Interviewer: The target is a hydrogenase maturation factor from Caballeronia, possibly a single domain of it: MKRTYAYRGFSIVVETDAAIESSRKTTVGSTDGYFAIVQIATLEGEPITSPVRLTAFGERPFATEADTLMAGHSAGQRIIEDVLNADRDGQSDARK

The starting nanobody, numbered sequentially along its chain, is: QVQLQESGGGLVQPGGSLRLSCAASGFTSEIVDLRWYRQAPGEEREFVAFILPRGRRTNYADSVKGRFTISRDNGKNTLYLQMNSLKPEDTAVYFCVASTYYNNSSWGQGTQVTVSS

Predicted complex (target, then binder):
Amino acid sequence: MKRTYAYRGFSIVVETDAAIESSRKTTVGSTDGYFAIVQIATLEGEPITSPVRLTAFGERPFATEADTLMAGHSAGQRIIEDVLNADRDGQSDARK
Amino acid sequence: QVQLQESGGGLVQPGGSLRLSCAASGFTSEIVDLRWYRQAPGEEREFVAFILPRGRRTNYADSVKGRFTISRDNGKNTLYLQMNSLKPEDTAVYFCVASTYYNNSSWGQGTQVTVSS
């Protein structure tokens, strides 16, 4: 599944990547959870960052696609804030 | 709303250079990024280059990397695209584009660049 979220003039692209344990396959469409693939793009969809893969705590997959999308969305917001802050903080500013 | 006006397009020979300008006006403090797009007749718009407001991050399409340079003038609301080593494939209408913190994009009217012998 793939979702796009607008945030502060950028697009956050979150893709869920199903975690399938290769040693066991019990049912069609069964998964052991999901990882998030997060990438920041312009509002037109042009990528400006490399994709980032997210796991839940302990490098585990997220339990549901909904949790995966929420985690990816939140991480994307943080990435955008970091990018904007780095751009601002690197400028010489006369303010104290 | 942000308003954008391009200039500097024209006819140039292959191997030549042009410098495009884009003047921004209106609520320019809301701008979060700036970029150039281009569109050749019968084709979709193509990304060219991207710059953050303070210029510390830039991105280029592979087709122009090493030949084009995006920049902006601090304290002036002007975006530039320096185009060197121009090729016939660079012939297009060039648009400057700005996005705001409110998730709005503004597009200029475009300026024609023609690379022909």

Designer: All structures and binding effects here are inferred by computation, not observed.

Interviewer: The first mutant has histidine in place of Tyr101, a CDR3 residue lying against target Arg8. Is that an improvement?

Designer: No, predicted binding is neither better nor worse, so tyrosine stays. Histidine only grazes target Arg8 and Gly9, and binder Tyr37 loses some contact with target Glu44. The tyrosine ring seems to contribute little.

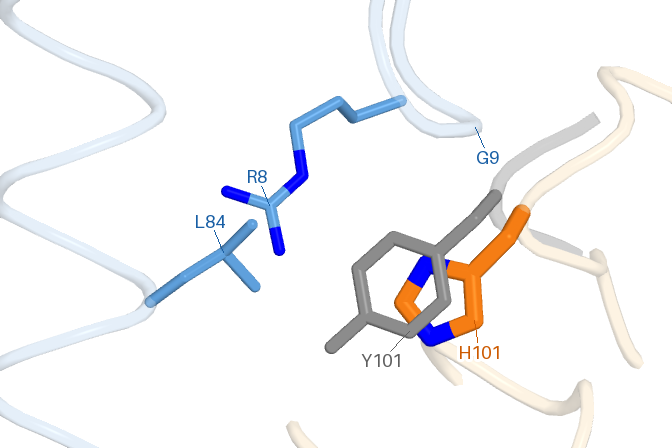
Histidine in place of Tyr101 near target Arg8, Gly9 and Leu84, with the old side chain gray, the new one orange and target residues blue. Only one of the repeated predictions is pictured each time, with dashes for its possible hydrogen bonds; the text follows the consensus of the predictions, so the two can differ.

Interviewer: Assume threonine in place of Val32, which touches target Gly9 and Phe10 from CDR1. Is binding predicted to drop?

Designer: No, it's predicted to rise, and this becomes the working design. Threonine only brushes target Arg8, Gly9, Phe10 and Leu84. Binder Leu52 trades target Phe10 for Val83, while binder Arg54 and Tyr101 gain hydrogen bonds to target Arg88. Adding a hydroxyl while keeping valine's shape may subtly reseat the loops.

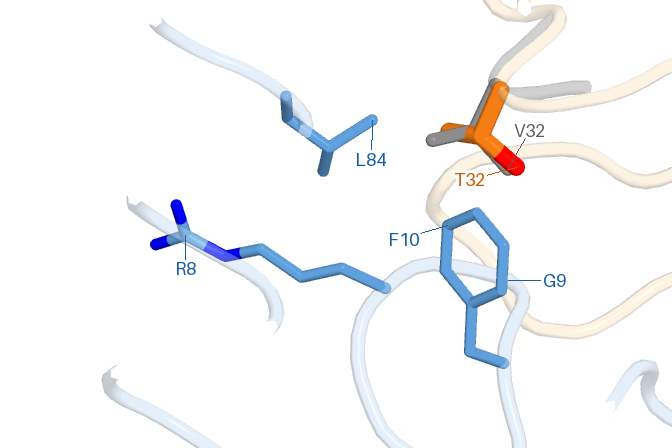
Threonine in place of Val32, with target Arg8, Gly9, Phe10 and Leu84.

Interviewer: Thr100 in CDR3 makes a backbone-to-backbone hydrogen bond with target Gly9. Is tyrosine in its place a gain, a loss or neutral?

Designer: A large predicted loss, with no reliable docking. Tyrosine has the same backbone atoms, so perhaps its bulk disturbs the loop shape that presents them.

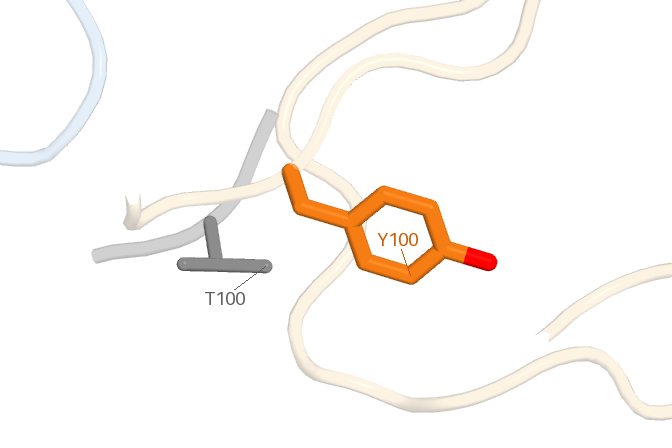
Tyrosine in place of Thr100, with no target residue close enough to draw.

Interviewer: Arg56 in CDR2 touches target Asp87 and Gly90, with a backbone hydrogen bond to Asp87. With leucine in its place, does binding go down?

Designer: No, predicted binding goes up, and leucine joins the working design. It keeps that bond and rests against target Ala86 and Asp87, which may suit a compact nonpolar side chain. Binder Thr32 settles against target Arg8. The gain comes despite losing both bonds to target Arg88 and one from binder Ser105 to target Glu44.

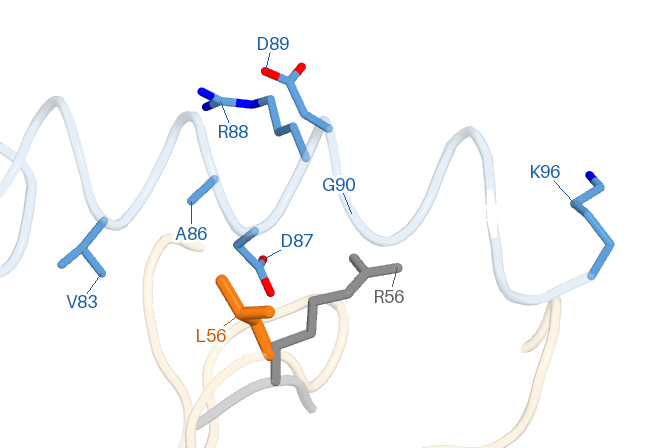
Leucine in place of Arg56, with target Val83, Ala86, Asp87 and Gly90.

Interviewer: On this new background, Tyr101 still lies against target Arg8. Could histidine in its place weaken the interaction?

Designer: Unlikely; it's predicted to stay similar, and we keep tyrosine. Histidine again just skims target Arg8 and Gly9, suggesting little preference between these rings.

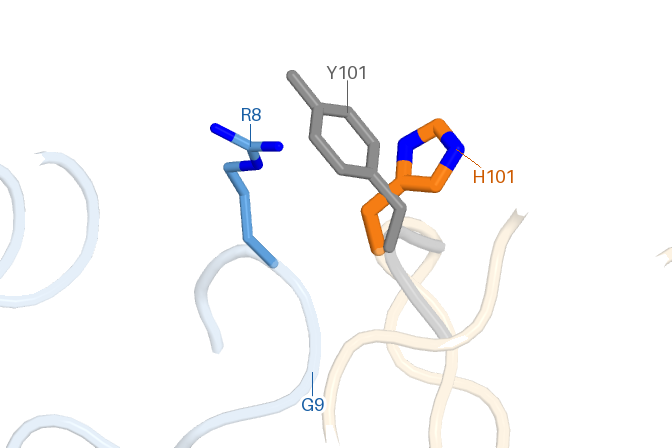
Histidine in place of Tyr101, with target Arg8 and Gly9.

Interviewer: The backbone of Gly55 in CDR2 hydrogen-bonds to target Asp87. Does lysine in its place improve binding?

Designer: No, it's a severe predicted regression, leaving no credible complex. A positive charge near aspartate sounds attractive, but this turn probably needs backbone angles that glycine adopts most easily.

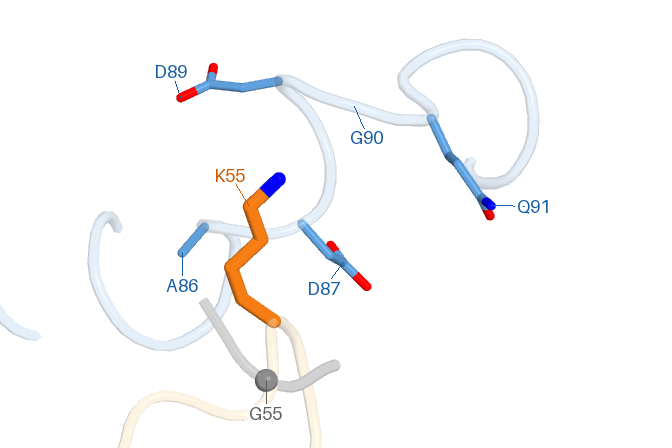
Lysine in place of Gly55, with target Ala86, Asp87 and Asp89.

Interviewer: Asn103 in CDR3 touches target Ala6 and Tyr7 and hydrogen-bonds to the backbone of target Arg8 and Gly9. Assuming arginine in its place, is a drop predicted?

Designer: Yes, a steep one, and no dependable binding position emerges. The short amide probably fits that backbone closely, whereas arginine would overshoot and bring positive charge near target Arg8.

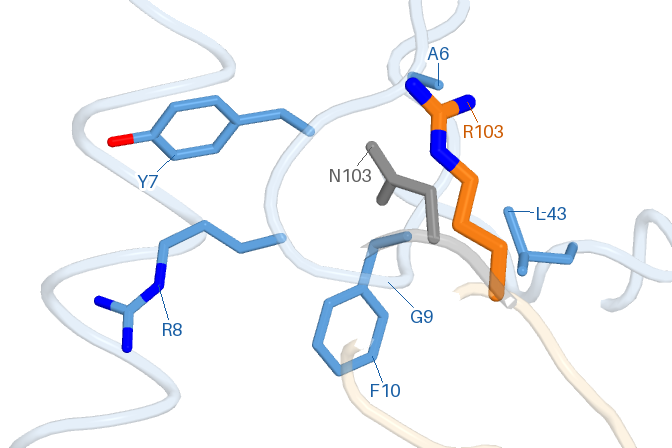
Arginine in place of Asn103, with target Ala6, Tyr7, Arg8 and Gly9.

Interviewer: How would you label alanine in place of Val97, which only just reaches target Glu44 from CDR3: gain, loss or neutral?

Designer: Neutral in the predictions, so valine remains. Alanine makes no lasting target contact, but there was apparently little to lose.

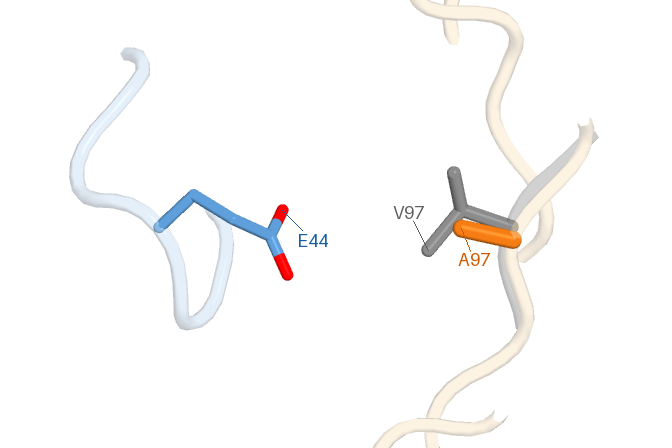
Alanine in place of Val97, with target Glu44.

Interviewer: Leu56 rests against target Ala86 and Asp87, its backbone bonded to Asp87. With lysine in its place, does binding go down?

Designer: Yes, predicted binding falls. Lysine keeps the Asp87 contacts but leaves Ala86. Binder Thr32 loosens against target Arg8, and binder Asn59 loses its bond to the backbone of target Ile48. The returning bonds from binder Arg54 and Ser105 apparently don't compensate, so leucine stays.

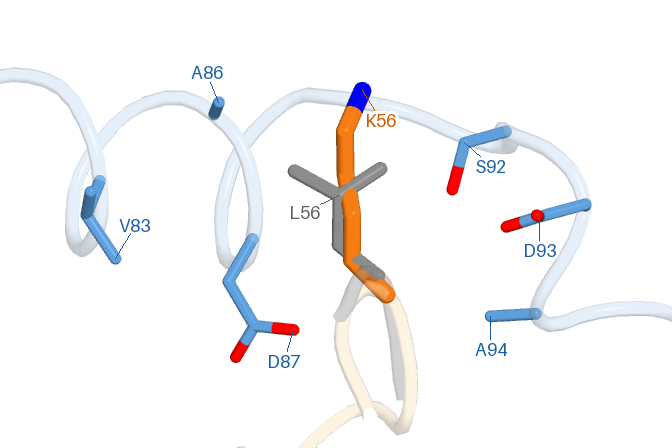
Lysine in place of Leu56, with target Val83, Ala86 and Asp87.

Interviewer: Thr32 now hydrogen-bonds to the backbone of target Arg8 and touches Arg8 and Leu84. Could alanine in its place weaken the interaction?

Designer: Yes, the predicted weakening is large, with no trustworthy docking. Valine manages without a hydroxyl, so losing the branched shape probably matters as well as losing the bond.

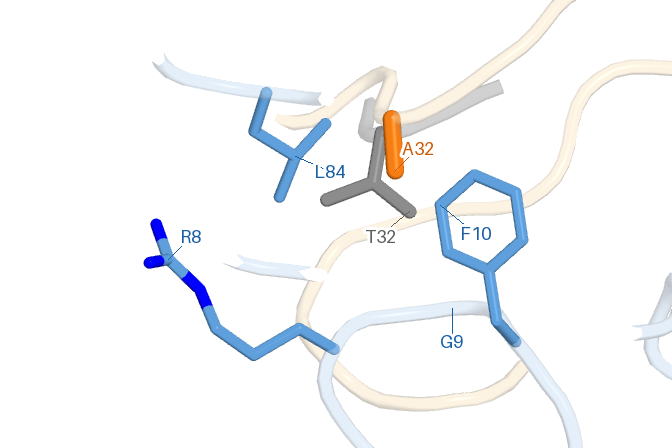
Alanine in place of Thr32, with target Arg8, Gly9, Phe10 and Leu84.

Interviewer: Does glutamate in place of Tyr101, the ring against target Arg8, represent an improvement?

Designer: Yes, a predicted improvement, and it enters the working design. Glutamate stays against Arg8 and adds a salt bridge. Charge pairing likely supplies an attraction that neither tyrosine nor histidine offers.

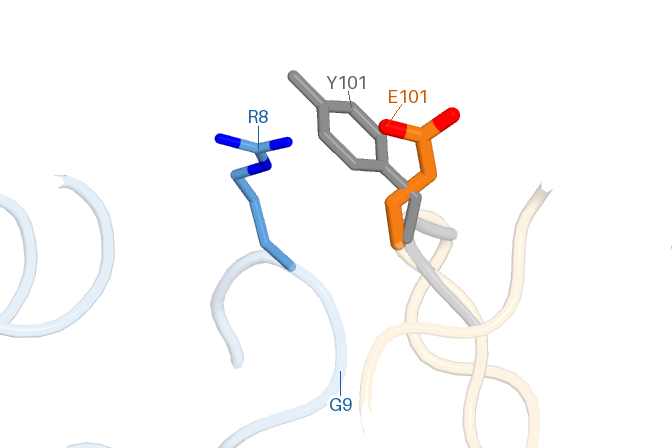
Glutamate in place of Tyr101, with target Arg8 and Gly9.

Interviewer: Assume arginine in place of Pro53, a CDR2 residue that scarcely meets target Asp87. Is binding predicted to drop?

Designer: Yes, it's predicted to drop. Arginine also only grazes Asp87, while binder Thr32 loses its hydrogen bond and close contact with target Arg8. Proline's rigidity may help position the neighbouring CDR1.

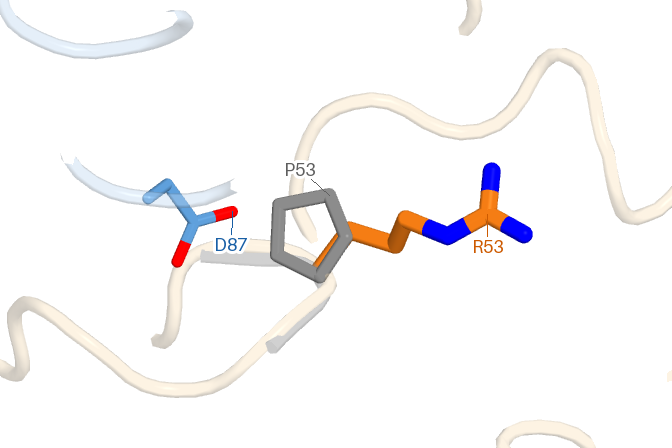
Arginine in place of Pro53, with target Asp87.

Interviewer: Ser105 in CDR3 now just brushes target Leu43 and Glu44. Is alanine in its place a gain, a loss or neutral?

Designer: Predicted neutral, and serine is retained. Alanine makes the same faint contacts, so the hydroxyl seems dispensable here.

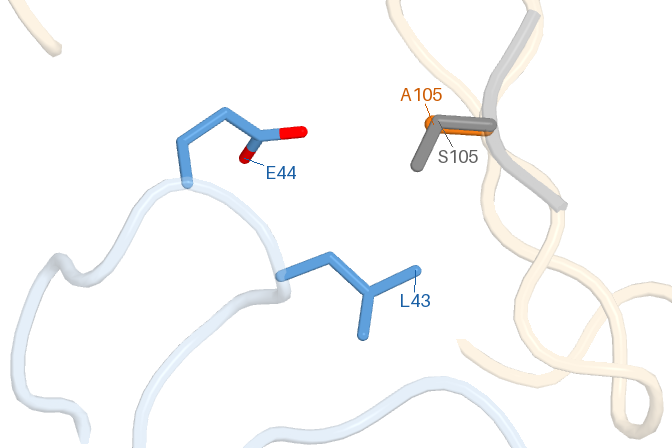
Alanine in place of Ser105, with target Leu43 and Glu44.

Interviewer: Now take arginine in place of Leu56, which contacts target Ala86 and Asp87. Does binding go down?

Designer: No, predicted binding stays level, and we keep leucine. Arginine preserves the backbone bond to Asp87 and trades Ala86 for target Gly90. The contacts don't explain why leucine's earlier advantage disappears with binder Glu101 present, so that preference may depend on context.

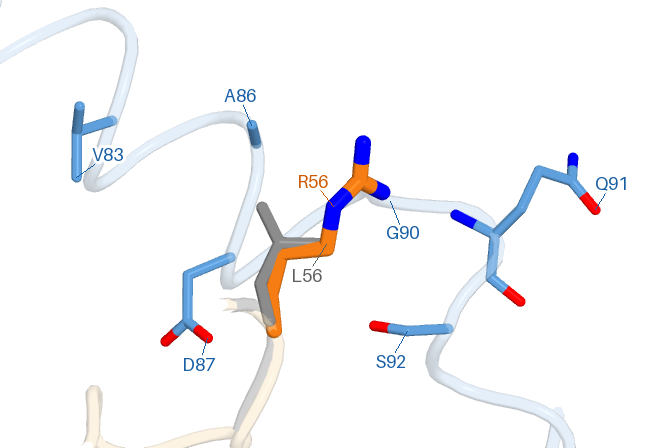
Arginine in place of Leu56, with target Ala86, Asp87 and Gly90.

Interviewer: Could tryptophan in place of Pro53, with its light touch on target Asp87, weaken the interaction?

Designer: Yes, it's expected to. Tryptophan hardly reaches Asp87 either. Binder Arg35 gains contact with target Glu44, but binder Thr32 again loses its hold on target Arg8. Two very different replacements having that effect suggests a structural role for proline.

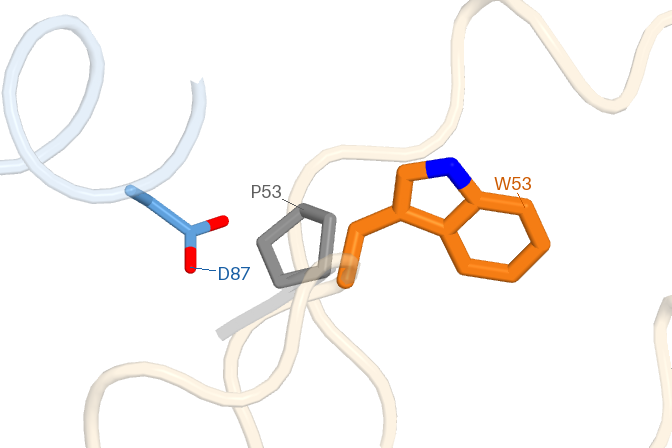
Tryptophan in place of Pro53, with target Asp87.

Interviewer: Arg57 in CDR2 hydrogen-bonds to the backbone of target Ile48. Is isoleucine in its place an improvement?

Designer: No, it's a major predicted regression, without a convincing bound arrangement. Isoleucine's side chain has neither arginine's reach nor its hydrogen-bond donors, so that link is presumably lost.

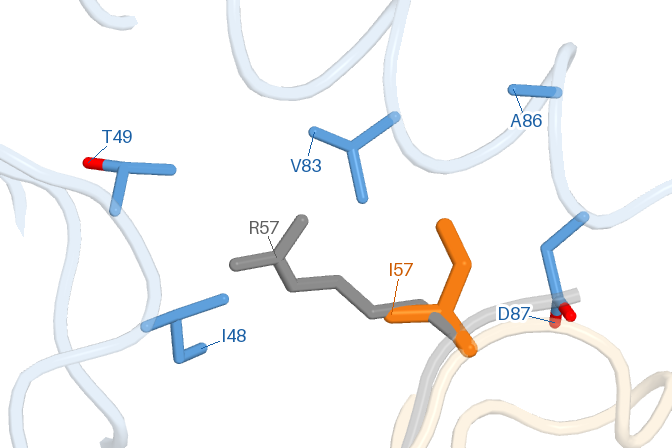
Isoleucine in place of Arg57, with target Ile48, Thr49 and Val83.

Interviewer: Leu52 in CDR2 nestles against target Phe10, Val83 and Asp87. Assuming isoleucine in its place, is binding predicted to drop?

Designer: Yes, sharply. Isoleucine keeps Phe10 and Val83 but misses Asp87. Binder Phe50 loses target Phe10, binder Tyr37 loses its bond to target Glu44, and binder Thr32 shifts from target Arg8 towards Phe10. Despite some new contacts, branching nearer the backbone seems to upset a close fit.

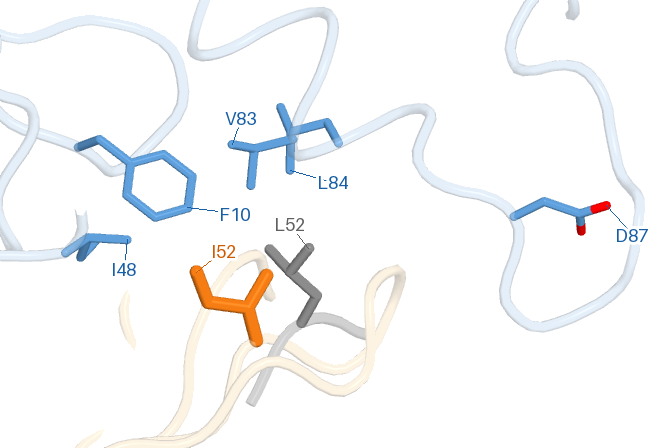
Isoleucine in place of Leu52, with target Phe10, Ile48, Val83 and Asp87.

Interviewer: Phe50 in CDR2 spans target Phe10, Thr42 and Ile48. Would you label serine in its place a gain, a loss or neutral?

Designer: A heavy predicted loss. Serine only skims Ile48, and binder Gly55 loses its backbone bond to target Asp87. Removing the ring probably leaves a gap in a largely hydrophobic patch.

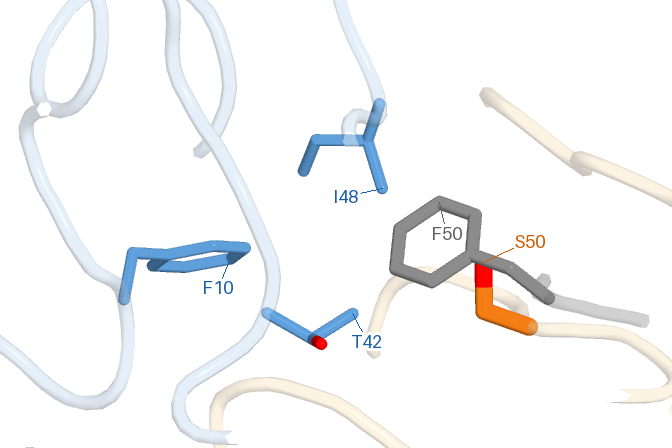
Serine in place of Phe50, with target Phe10, Thr42 and Ile48.

Interviewer: Asp33 in CDR1 sits against target Phe10. With asparagine in its place, does binding go down?

Designer: No, predicted binding goes up, and the working design takes this change. Asparagine keeps the Phe10 contact and adds a hydrogen bond to the backbone of target Gly9. Its amide can donate such a bond, and is probably easier than a charge to bury beside an aromatic ring.

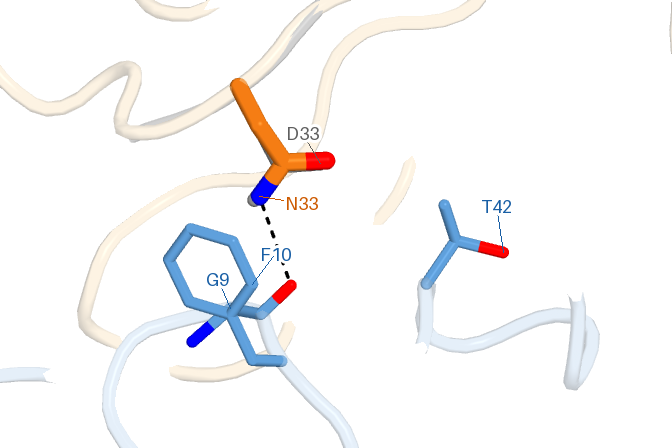
Asparagine in place of Asp33, with target Gly9, Phe10 and Thr42.

Interviewer: Which design is best overall?

Designer: The one carrying Thr32, Asn33, Leu56 and Glu101. It has a confidently modelled interface and is predicted to bind far better than the start. Its sequence is: QVQLQESGGGLVQPGGSLRLSCAASGFTSEITNLRWYRQAPGEEREFVAFILPRGLRTNYADSVKGRFTISRDNGKNTLYLQMNSLKPEDTAVYFCVASTEYNNSSWGQGTQVTVSS

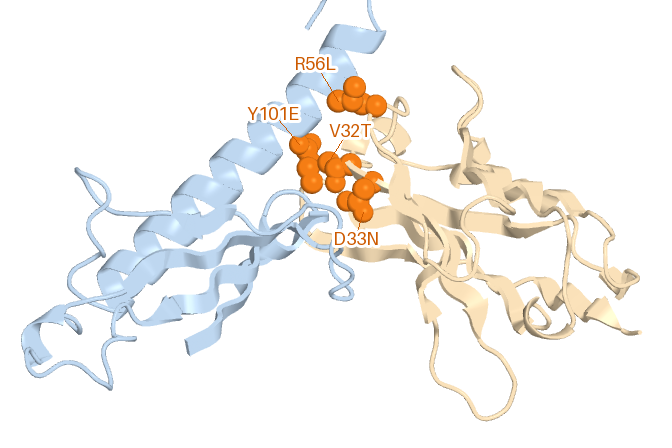
The whole final complex, target pale blue and binder pale orange, with side chains that differ from the start as orange spheres.

Interviewer: What does this target want from a binder?

Designer: Around target Arg8 and Gly9, the predictions favor short polar side chains that bond to the backbone: binder Thr32, Asn33 and Asn103. They also favor keeping Thr100 for its backbone pairing, and an acid at binder position 101 for Arg8's charge.

Across target Phe10, Ile48 and Val83, they favor closely fitted hydrophobic groups, binder Phe50 and Leu52, with Arg57 reaching the backbone of Ile48. Target Asp87 takes backbone bonds from binder positions 54 to 56, apparently helped by Pro53 and Gly55. At 56, leucine matches or beats arginine and beats lysine. Binder Arg35, Tyr37 and Trp107 hold target Glu44, though these are untested, while binder positions 97 and 105 tolerate alanine.

The predictions argue against shrinking binder positions 32 or 50, adding bulk at 53, 55, 100 or 103, and putting isoleucine at 52 or 57. They also give no support for adding positive charge simply because target Asp87 is nearby.